# Antibody Fv mutants against an acyl dehydratase

The target is an acyl dehydratase. Its site combines a partly helical stretch with a loop from later in the chain, and presents charged, polar and nonpolar groups.

Target sequence: MADDDPSSEVGGGRHPGMPVATVGDAAEASLRVTESTIDEFAALSGDENPIHLDESYAAETTFGGRVAHGMIAASVLSAAVAKLPGDIVYRAQDLSFERPVRPGDEVRATAEVVEELSGDRLRAETTARVDEAAVVTGGATVLSLPHGDGAADVQ

The binder is an antibody Fv, comprising the variable domains of a heavy chain (HC) and a light chain (LC).

Starting sequences: VH: QVQLVQSGAEVKKPGSSVKVSCKASGGTFSNYYLHWVRQAPGQGLEWMGGINPEKQLTDYNQRFKGRVTITADESTSTAYMELSSLRSEDTAVYYCARQEYDGLRPLGIIYWGQGTLVTVSS VL: DIVMTQTPLSLSVTPGQPASISCRSSQSLVNHQGQNELHWYLQKPGQSPQLLIYFVSNRASGVPDRFSGSGSGTDFTLKISRVEAEDVGVYYCMQRYSNPATFGQGTKLEIK

Co-folded model of the target and the binder:
């Protein structure tokens, strides 16, 4: 009686390598970008370009003022992707930087699974916006793995 | 070589809006920061804000935030400044002016429009 | 906002004599790259402003070498070694250190 393989009981059609997330699943994340956010990212990444860090220097440039690192807005996409169902493993991400981000902007990222790919991979459309304008667009290729409680179910 | 030509003088009533245009010719438009500066009669210069048309970045003097909107149309090489809720103290000459560069090094604000007189009277 | 204070506000000069205009800022204009973000403009009668000096001491294209700028931090000076009739107008210092950019009150230069 107690010999059952939990994977045979899982109602979600759990096969070895089947993704937990499915087409239509979506998630969101947001980040208010502050001067402190930018300073911390510069310290973390080593990107100390004065257009990000020196308000007075940046004011004289074509930017007219301080702008966030483009990768800060892109990082919010990762936060959104991480909230999709399953244990998410990033395999690839493409990015287009559409518009700069200013200190004080709130970046809102969405990720939506739009396609199942070979090898149990998923493609999610990923977009970060400030107000209604896209600042970063692209797509993520991910695995969506079962969480470890039912590890024997992953076949 | 670069020329900035502004729209003509306007007479407006208090509470209305005005939209001043600034057309660039004789050079590139897109990646040059363009300033708006005004001068009330007999007074000094006051910076209102600016725009980078290519990057779609705008900056505003906080004294005008909520009343001023700066936009640009790359296809016509034209920038716009719209000031709403006009008051008599908004009577001024409004200038557009372009920041210049040598490569990435800034050279200051070199090209100025001829100015647009906006008169606000009841 | 950074307040820019010019002295004198008016200056009457005999042709051929020197002139000097002071500009003081309410705070240092030195950015983290060591640059002083202070610029000078001349507005001749009936004209738009024109750039005269950028970053304290660099003359704009076409500006005669009788114009020079100096200073650092909060204290800046524009000098004209020999004033000529075409130099009449209002001189403005301007800071780009922080938004909003601000101008001094102007110094009107006239010929005696």
């Amino acid at each position: 009686m107690a010999d059952d393989d939990p994977s045979s009981e899982v109602g979600g059609g759990r096969h070895p390598g089947m993704p937990v997330a499915t087409v239509g699943d979506a998630a969101e994340a947001s980040l208010r970008v502050t001067e402190s956010t930018i300073d911390e990212f510069a310290a973390l990444s080593g990107d100390e370009n004065p257009i990000h860090l020196d308000e007075s220097y940046a004011a004289e440039t074509t930017f007219g003022g301080r702008v966030a690192h483009g990768m800060i807005a892109a990082s919010v996409l990762s936060a959104a992707v991480a909230k999709l169902p399953g244990d998410i493993v990033y395999r690839a991400q493409d990015l287009s930087f559409e518009r700069p981000v200013r200190p004080g902007d709130e970046v809102r990222a969405t990720a939506e699974v739009v396609e199942e790919l070979s090898g149990d991979r998923l493609r999610a459309e990923t977009t970060a916006r400030v107000d209604e304008a896209a600042v970063v667009t692209g797509g993520a290729t991910v695995l969506s793995l079962p969480h470890g409680d039912g590890a024997a179910d992953v076949q | 070589q670069v020329q900035l030509v502004q729209s003509g003088a306007e007479v407006k009533k208090p509470g209305s809006s005005v939209k001043v245009s600034c057309k660039a010719s004789g050079g590139t438009f897109s990646n040059y920061y363009l300033h708006w500066v005004r001068q009330a009669p007999g007074q000094g210069l006051e910076w209102m804000g600016g725009i980078n048309p290519e990057k779609q970045l705008t900056d505003y003097n906080q004294r005008f935030k909520g009343r001023v909107t700066i936009t640009a149309d790359e296809s016509t090489s034209t920038a716009y400044m719209e000031l709403s809720s006009l008051r008599s103290e908004d009577t001024a000459v409004y200038y557009c002016a372009r920041q210049e560069y040598d490569g990435l090094r800034p050279l200051g604000i070199i090209y100025w429009g001829q100015g647009t007189l906006v008169t606000v009277s009841s | 906002d950074i307040v820019m204070t010019q002295t004198p506000l008016s200056l009457s000069v005999t042709p051929g004599q020197p002139a000097s205009i002071s500009c003081r800022s309410s705070q240092s204009l030195v950015n983290h790259q060591g640059q002083n973000e202070l610029h000078w403009y001349l507005q001749k009668p009936g004209q738009s402003p024109q750039l005269l000096i950028y970053f304290v001491s660099n003359r704009a294209s076409g500006v005669p070498d009788r114009f020079s700028g100096s200073g650092s931090g909060t204290d800046f000076t524009l000098k004209i070694s020999r004033v000529e009739a075409e130099d009449v107008g209002v001189y403005y210092c301007m800071q780009r250190y922080s938004n909003p950019a601000t101008f001094g009150q102007g110094t009107k230069l006239e010929i005696k």

Numbering is sequential along each chain and follows no antibody scheme. Binder residues carry an HC or LC label, and unlabelled residues belong to the target, whose site lies within Pro50 to Gly64 and Glu98 to Arg102. All structures and binding effects described here are computed, not measured. Each mutant is made from, and compared with, the template, meaning the best design so far.

## 1. LC R96K

LC Arg96, in CDR-L3, hydrogen-bonds to the backbone of Ala59 and lies against Glu60. Changing it to lysine gives a predicted loss of affinity, and the template is unchanged.

The mutant cannot be placed reliably on the target, so its contacts are unknown. Lysine keeps the positive charge, which suggests that the reach or hydrogen-bonding geometry of arginine matters.

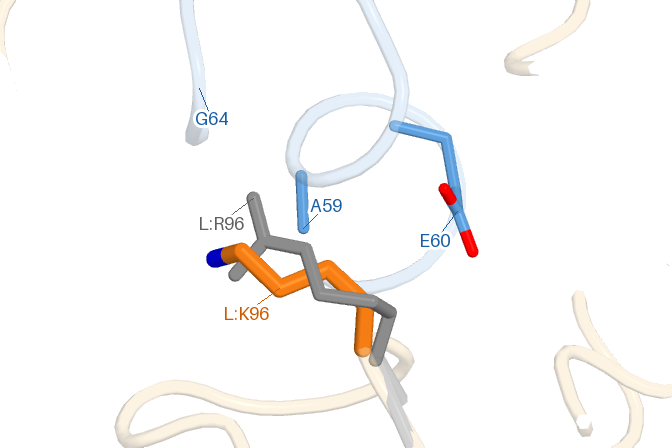
LC R96K is overlaid on the earlier design's pose near Ala59, Glu60 and Gly64, with the old side chain gray, the new one orange and target residues blue. Here and below, any dashes link polar atoms that lie close in one sampled model; the text goes by what most predictions agree on, which may be fewer bonds.

## 2. LC E37S

LC Glu37, in CDR-L1, rests against Ser56 and Glu60, its carboxylate close to that of Glu60. The model indicates improved binding for E37S, and the mutation is carried forward.

LC Ser37 only grazes the same residues. The gain probably comes from relieving repulsion between negative charges, which appears to outweigh the packing given up.

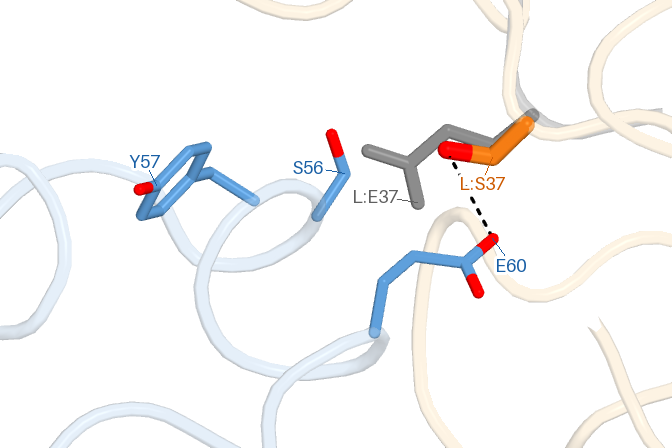
LC E37S is shown with target Ser56, Tyr57 and Glu60.

## 3. HC K55F

HC Lys55, in CDR-H2, contacts Phe63 and Pro100. By prediction, K55F may make the Fv a stronger binder than the template, and this mutant becomes the new template.

HC Phe55 keeps those contacts, adds packing against Arg99 and hydrogen-bonds to it through its own backbone. An aromatic ring plausibly suits this largely nonpolar patch better than a charged amine does. The gain comes despite losses elsewhere: HC Gln56 leaves Arg99, LC Tyr97 loses a backbone-to-backbone bond with Ser56, and LC Asn99 loses its bond to the Gly64 backbone.

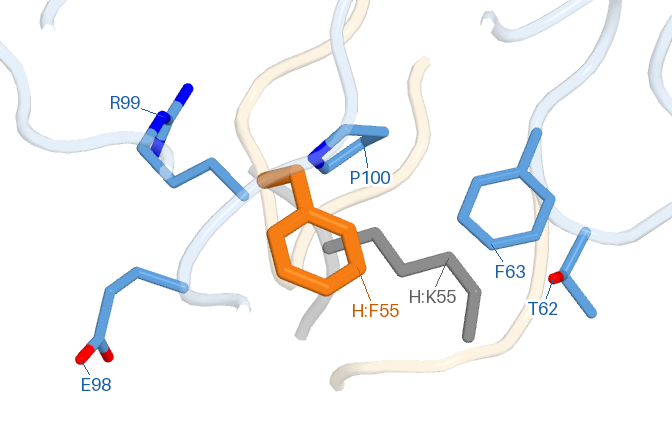
HC K55F is shown with target Phe63, Arg99, Pro100 and their neighbours.

## 4. HC Q56D

HC Gln56, in CDR-H2, has no persistent target contact in the current template. The Q56D mutant is expected to bind about as well as the template and is not adopted.

HC Asp56 likewise makes no lasting contact, which may be why the added charge has little effect.

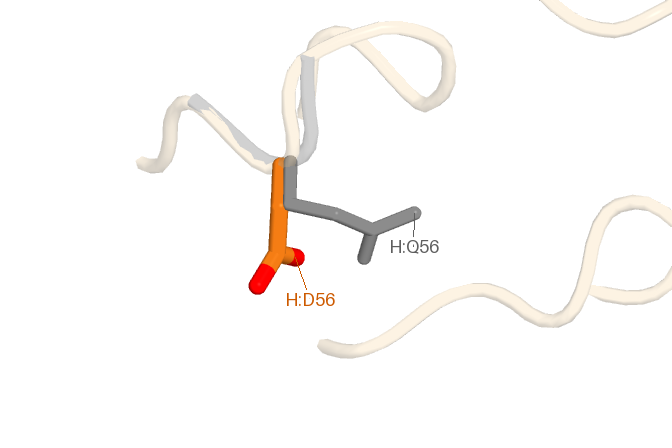
HC Q56D is shown, with no target residue near enough to draw.

## 5. LC N31D + LC Y97R

LC Asn31, in CDR-L1, sits against Asp54. LC Tyr97, in CDR-L3, lies against Ser56 and hydrogen-bonds to it through its own backbone. Built into the template, the pair loosens predicted binding, and neither mutation is kept.

LC Asp31 puts a negative charge beside Asp54, while LC Arg97 retains the packing and forms a backbone-to-backbone bond with Ser56. Repulsion from Asp54 is a plausible cause, but the effects of the two mutations cannot be separated.

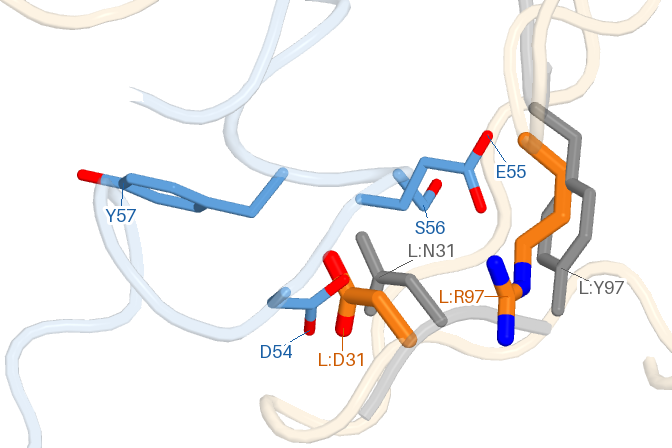
LC N31D + LC Y97R is shown with target Asp54, Glu55, Ser56 and Tyr57.

## 6. LC Y97L

LC Tyr97, with its packing and backbone hydrogen bond to Ser56, is here changed alone, to leucine. The result is a large predicted loss of affinity, and the template stands.

LC Leu97 still touches Ser56 but no longer hydrogen-bonds to it. LC Ser37 also switches its hydrogen bond from Ser56 to Glu60. A branched, purely nonpolar side chain may therefore unsettle the polar contacts around Ser56.

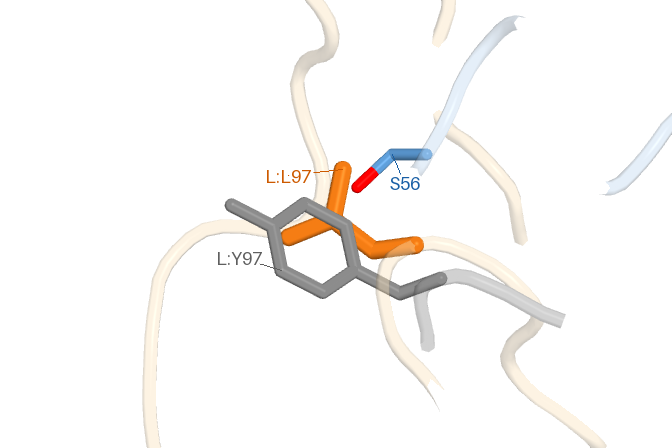
LC Y97L is shown beside target Ser56.

## 7. HC N52D

HC Asn52, in CDR-H2, rests on Thr62 and hydrogen-bonds to its backbone. Modelling of N52D shows severely impaired binding, so asparagine stays.

HC Asp52 touches Phe63 instead, and the bond to Thr62 is gone. Aspartate is nearly the same size as asparagine but is charged and lacks the amide NH2. The likely problem is that it cannot donate a hydrogen bond to a backbone carbonyl.

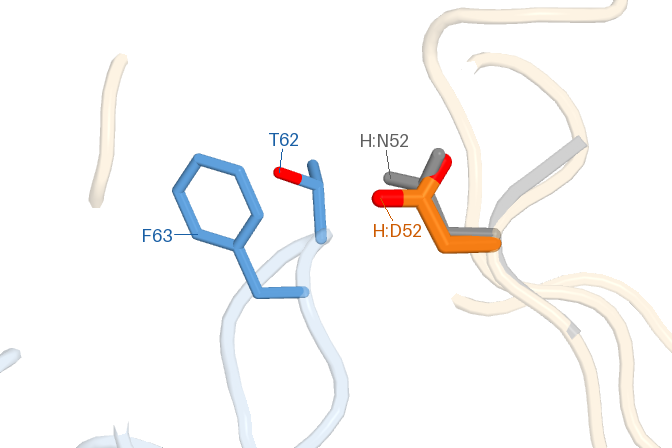
HC N52D is shown with target Thr62 and Phe63.

## 8. LC Y97N

Asparagine replaces LC Tyr97, which contacts Ser56 through packing and a backbone hydrogen bond. The mutant is predicted to bind about as tightly as the template, which retains tyrosine.

LC Asn97 lies against Ser56 and hydrogen-bonds to it through its side chain. Set beside the leucine result, this suggests that the aromatic ring is dispensable provided a hydrogen bond to Ser56 survives.

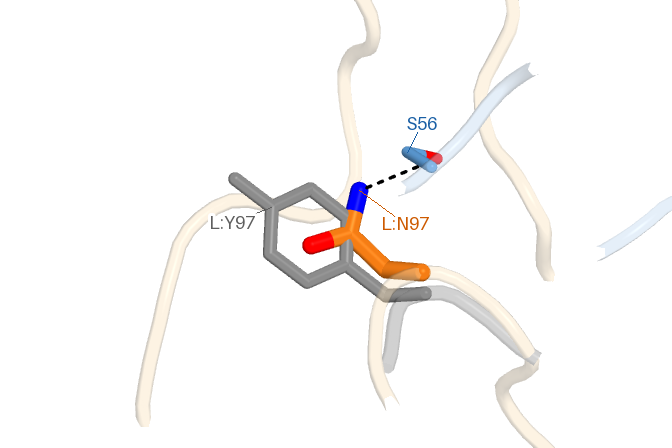
LC Y97N is shown beside target Ser56.

## 9. HC F55W + LC Y97L

HC Phe55 covers Phe63, Arg99 and Pro100, with a backbone bond to Arg99, while LC Tyr97 engages Ser56. Together, the mutations may leave the Fv a far weaker binder than the template, according to the model. Neither is carried forward.

HC Trp55 keeps the phenylalanine's contacts and also reaches Glu98. LC Leu97 again loses its bond to Ser56, LC Ser37 again turns from Ser56 to Glu60, and LC Gln33 parts from Pro50. Since LC Y97L alone causes a large loss, it could account for this one, leaving the effect of tryptophan unresolved.

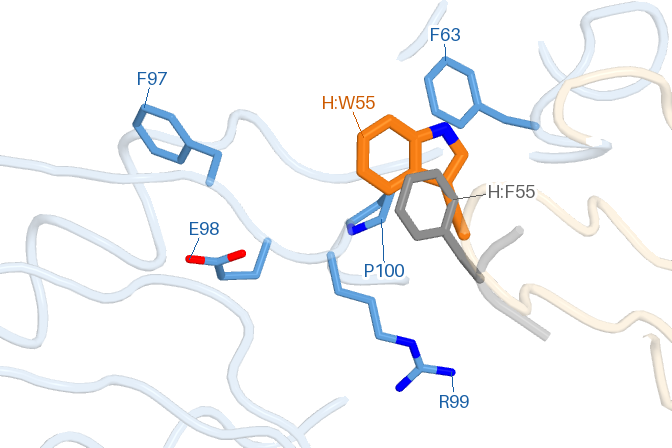
HC F55W is shown with target Phe63, Phe97, Glu98, Arg99 and Pro100.

## 10. HC N31E

HC Asn31, in CDR-H1, touches Thr62. Introduced into the template, N31E preserves predicted binding and is not adopted.

HC Glu31 trades that packing for a hydrogen bond from its own backbone to Thr62. Such a bond needs no particular side chain, which may explain the tolerance.

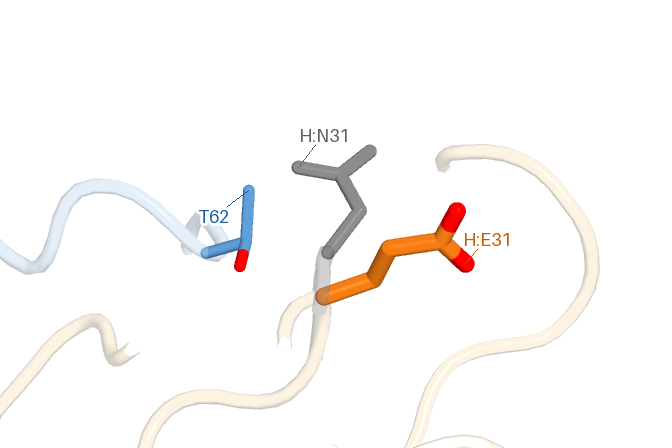
HC N31E is shown beside target Thr62.

## 11. HC R105I

HC Arg105 lies in CDR-H3 but makes no stable contact with the target. R105I leaves predicted affinity about level, and the template is unchanged.

HC Ile105 does not engage the target either. This position seems to contribute little, although its neighbour HC Pro106 contacts Glu60.

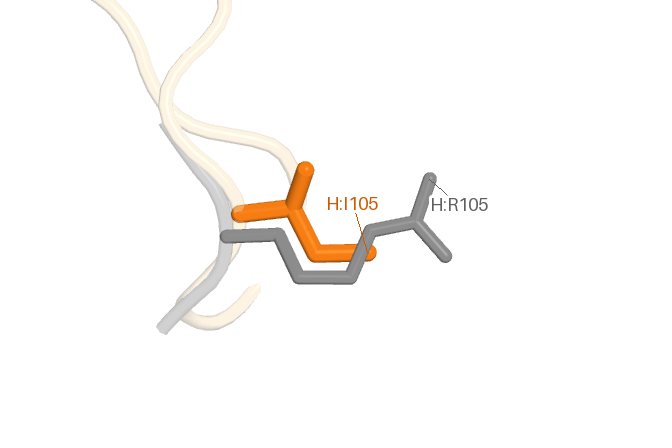
HC R105I is shown, with no target residue within drawing range.

## 12. HC N52Y

Tyrosine replaces HC Asn52, the residue that lies against Thr62 and bonds to its backbone. The model reports greatly impaired binding, and the mutation is dropped.

HC Tyr52 contacts Thr62 and Phe63 but forms no hydrogen bond to them. A small acid and a large aromatic thus both lose the same bond and both fare badly, pointing to a need for a compact, well-placed donor.

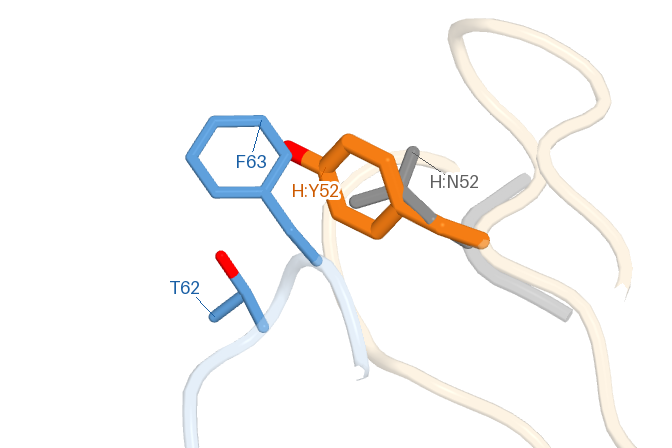
HC N52Y is shown with target Thr62 and Phe63.

## 13. HC Y33H

HC Tyr33, in CDR-H1, lies across Thr62, Phe63 and Gly64. The computation suggests that Y33H makes the Fv a weaker binder than the template, so tyrosine is retained.

HC His33 touches only Thr62 and hydrogen-bonds to its backbone. HC Asn31 and HC Asn52 gain bonds to Thr62, whereas HC Tyr101 loses its bond to the Thr61 backbone and LC Arg96 its packing against Ala59. The new hydrogen bonds apparently do not repay these losses and the smaller ring's reduced coverage.

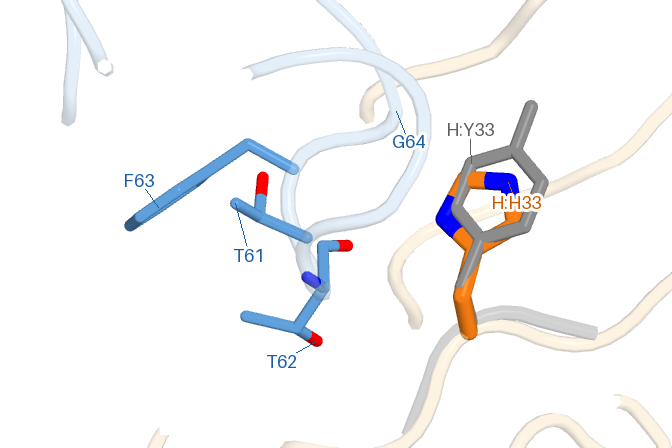
HC Y33H is shown with target Thr61, Thr62, Phe63 and Gly64.

## 14. HC T58A + LC H32K

HC Thr58, in CDR-H2, makes only glancing contact with Arg102. LC His32, in CDR-L1, sits against Asp54 and bonds to it through its own backbone. The double mutant is expected to bind more tightly than the template, and both mutations are carried forward.

The backbone of HC Ala58 now hydrogen-bonds to Arg102. LC Lys32 keeps the Asp54 contacts and adds a bond to the Leu53 backbone. Nearby, LC Gln33 gains a backbone bond to Asp54, and LC Ser37 loses its bond to Ser56. Alanine may let the backbone approach more closely, and lysine may suit the acidic surroundings, but neither can be credited alone.

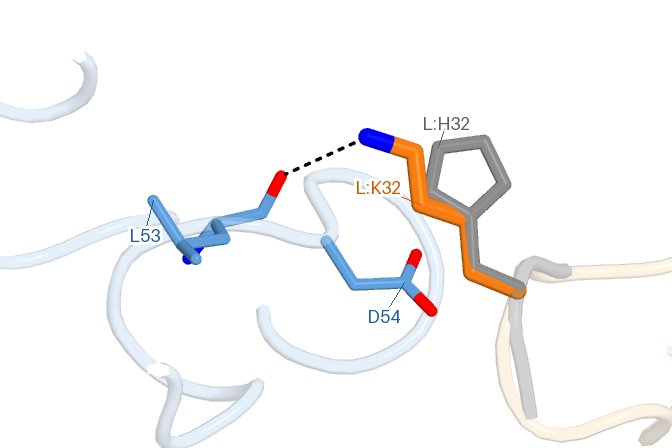
LC H32K is shown with target Leu53 and Asp54.

## 15. HC Y33S

Serine replaces HC Tyr33, whose ring still spans Thr62, Phe63 and Gly64 in the new template. Predicted affinity falls, and the mutation is not kept.

HC Ser33 scarcely reaches Thr62. HC Tyr32 and HC Asn52 gain bonds to Thr62 and LC Asn31 meets Tyr57, but LC Lys32 loses its bond to Leu53 and LC Arg96 its packing against Ala59. As with histidine, contact with Phe63 and Gly64 disappears, a likely common cause of the losses.

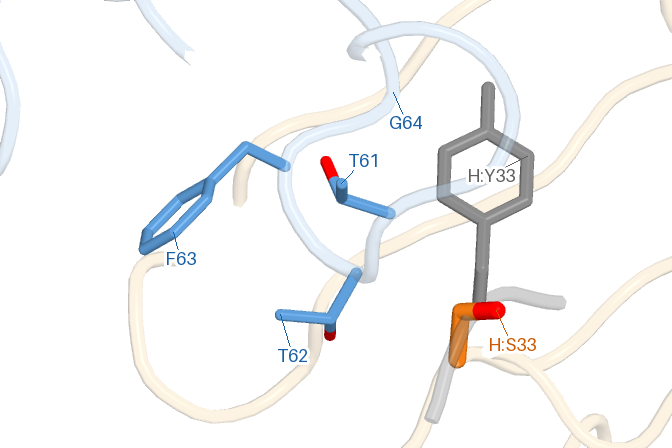
HC Y33S is shown with target Thr61, Thr62, Phe63 and Gly64.

## The best design

The best design carries HC K55F + HC T58A + LC H32K + LC E37S. Its predicted binding is far better than that of the starting Fv, and its interface is modelled with moderate confidence.

Final sequences: VH: QVQLVQSGAEVKKPGSSVKVSCKASGGTFSNYYLHWVRQAPGQGLEWMGGINPEFQLADYNQRFKGRVTITADESTSTAYMELSSLRSEDTAVYYCARQEYDGLRPLGIIYWGQGTLVTVSS VL: DIVMTQTPLSLSVTPGQPASISCRSSQSLVNKQGQNSLHWYLQKPGQSPQLLIYFVSNRASGVPDRFSGSGSGTDFTLKISRVEAEDVGVYYCMQRYSNPATFGQGTKLEIK

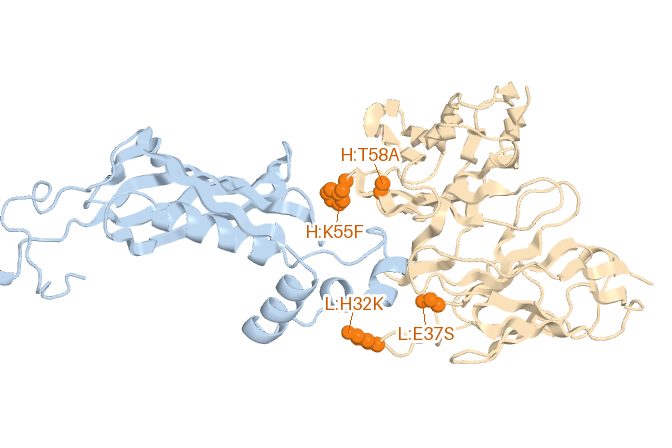
The whole final complex is shown with the target pale blue, the binder pale orange and the side chains that differ from the start as orange spheres.

## What the target wants from a binder

Along Thr62 to Gly64, the predictions favor a compact hydrogen-bond donor, asparagine, at HC 52 and a broad aromatic ring, tyrosine, at HC 33. The adjoining patch of Phe63, Arg99 and Pro100 prefers phenylalanine to lysine at HC 55. HC Tyr101 bonds to the backbone from Glu60 to Thr62, and HC Asp59 forms a salt bridge with Arg102, although neither is tested by mutation.

Around Glu60, the predictions favor arginine at LC 96 and a small neutral residue at LC 37. Ser56 appears to need a hydrogen-bonding partner at LC 97, where tyrosine and asparagine serve about equally. Lysine at LC 32, beside Asp54, and alanine at HC 58, beside Arg102, are favored as a pair. The substitutions tried at HC 31, HC 56 and HC 105 make little predicted difference.

The predictions argue against an acid next to Glu60 and, less certainly, next to Asp54. They also disfavor lysine at LC 96 and smaller side chains at HC 33. The changes most to avoid are leucine at LC 97 and replacements at HC 52 that give up the hydrogen bond to the Thr62 backbone.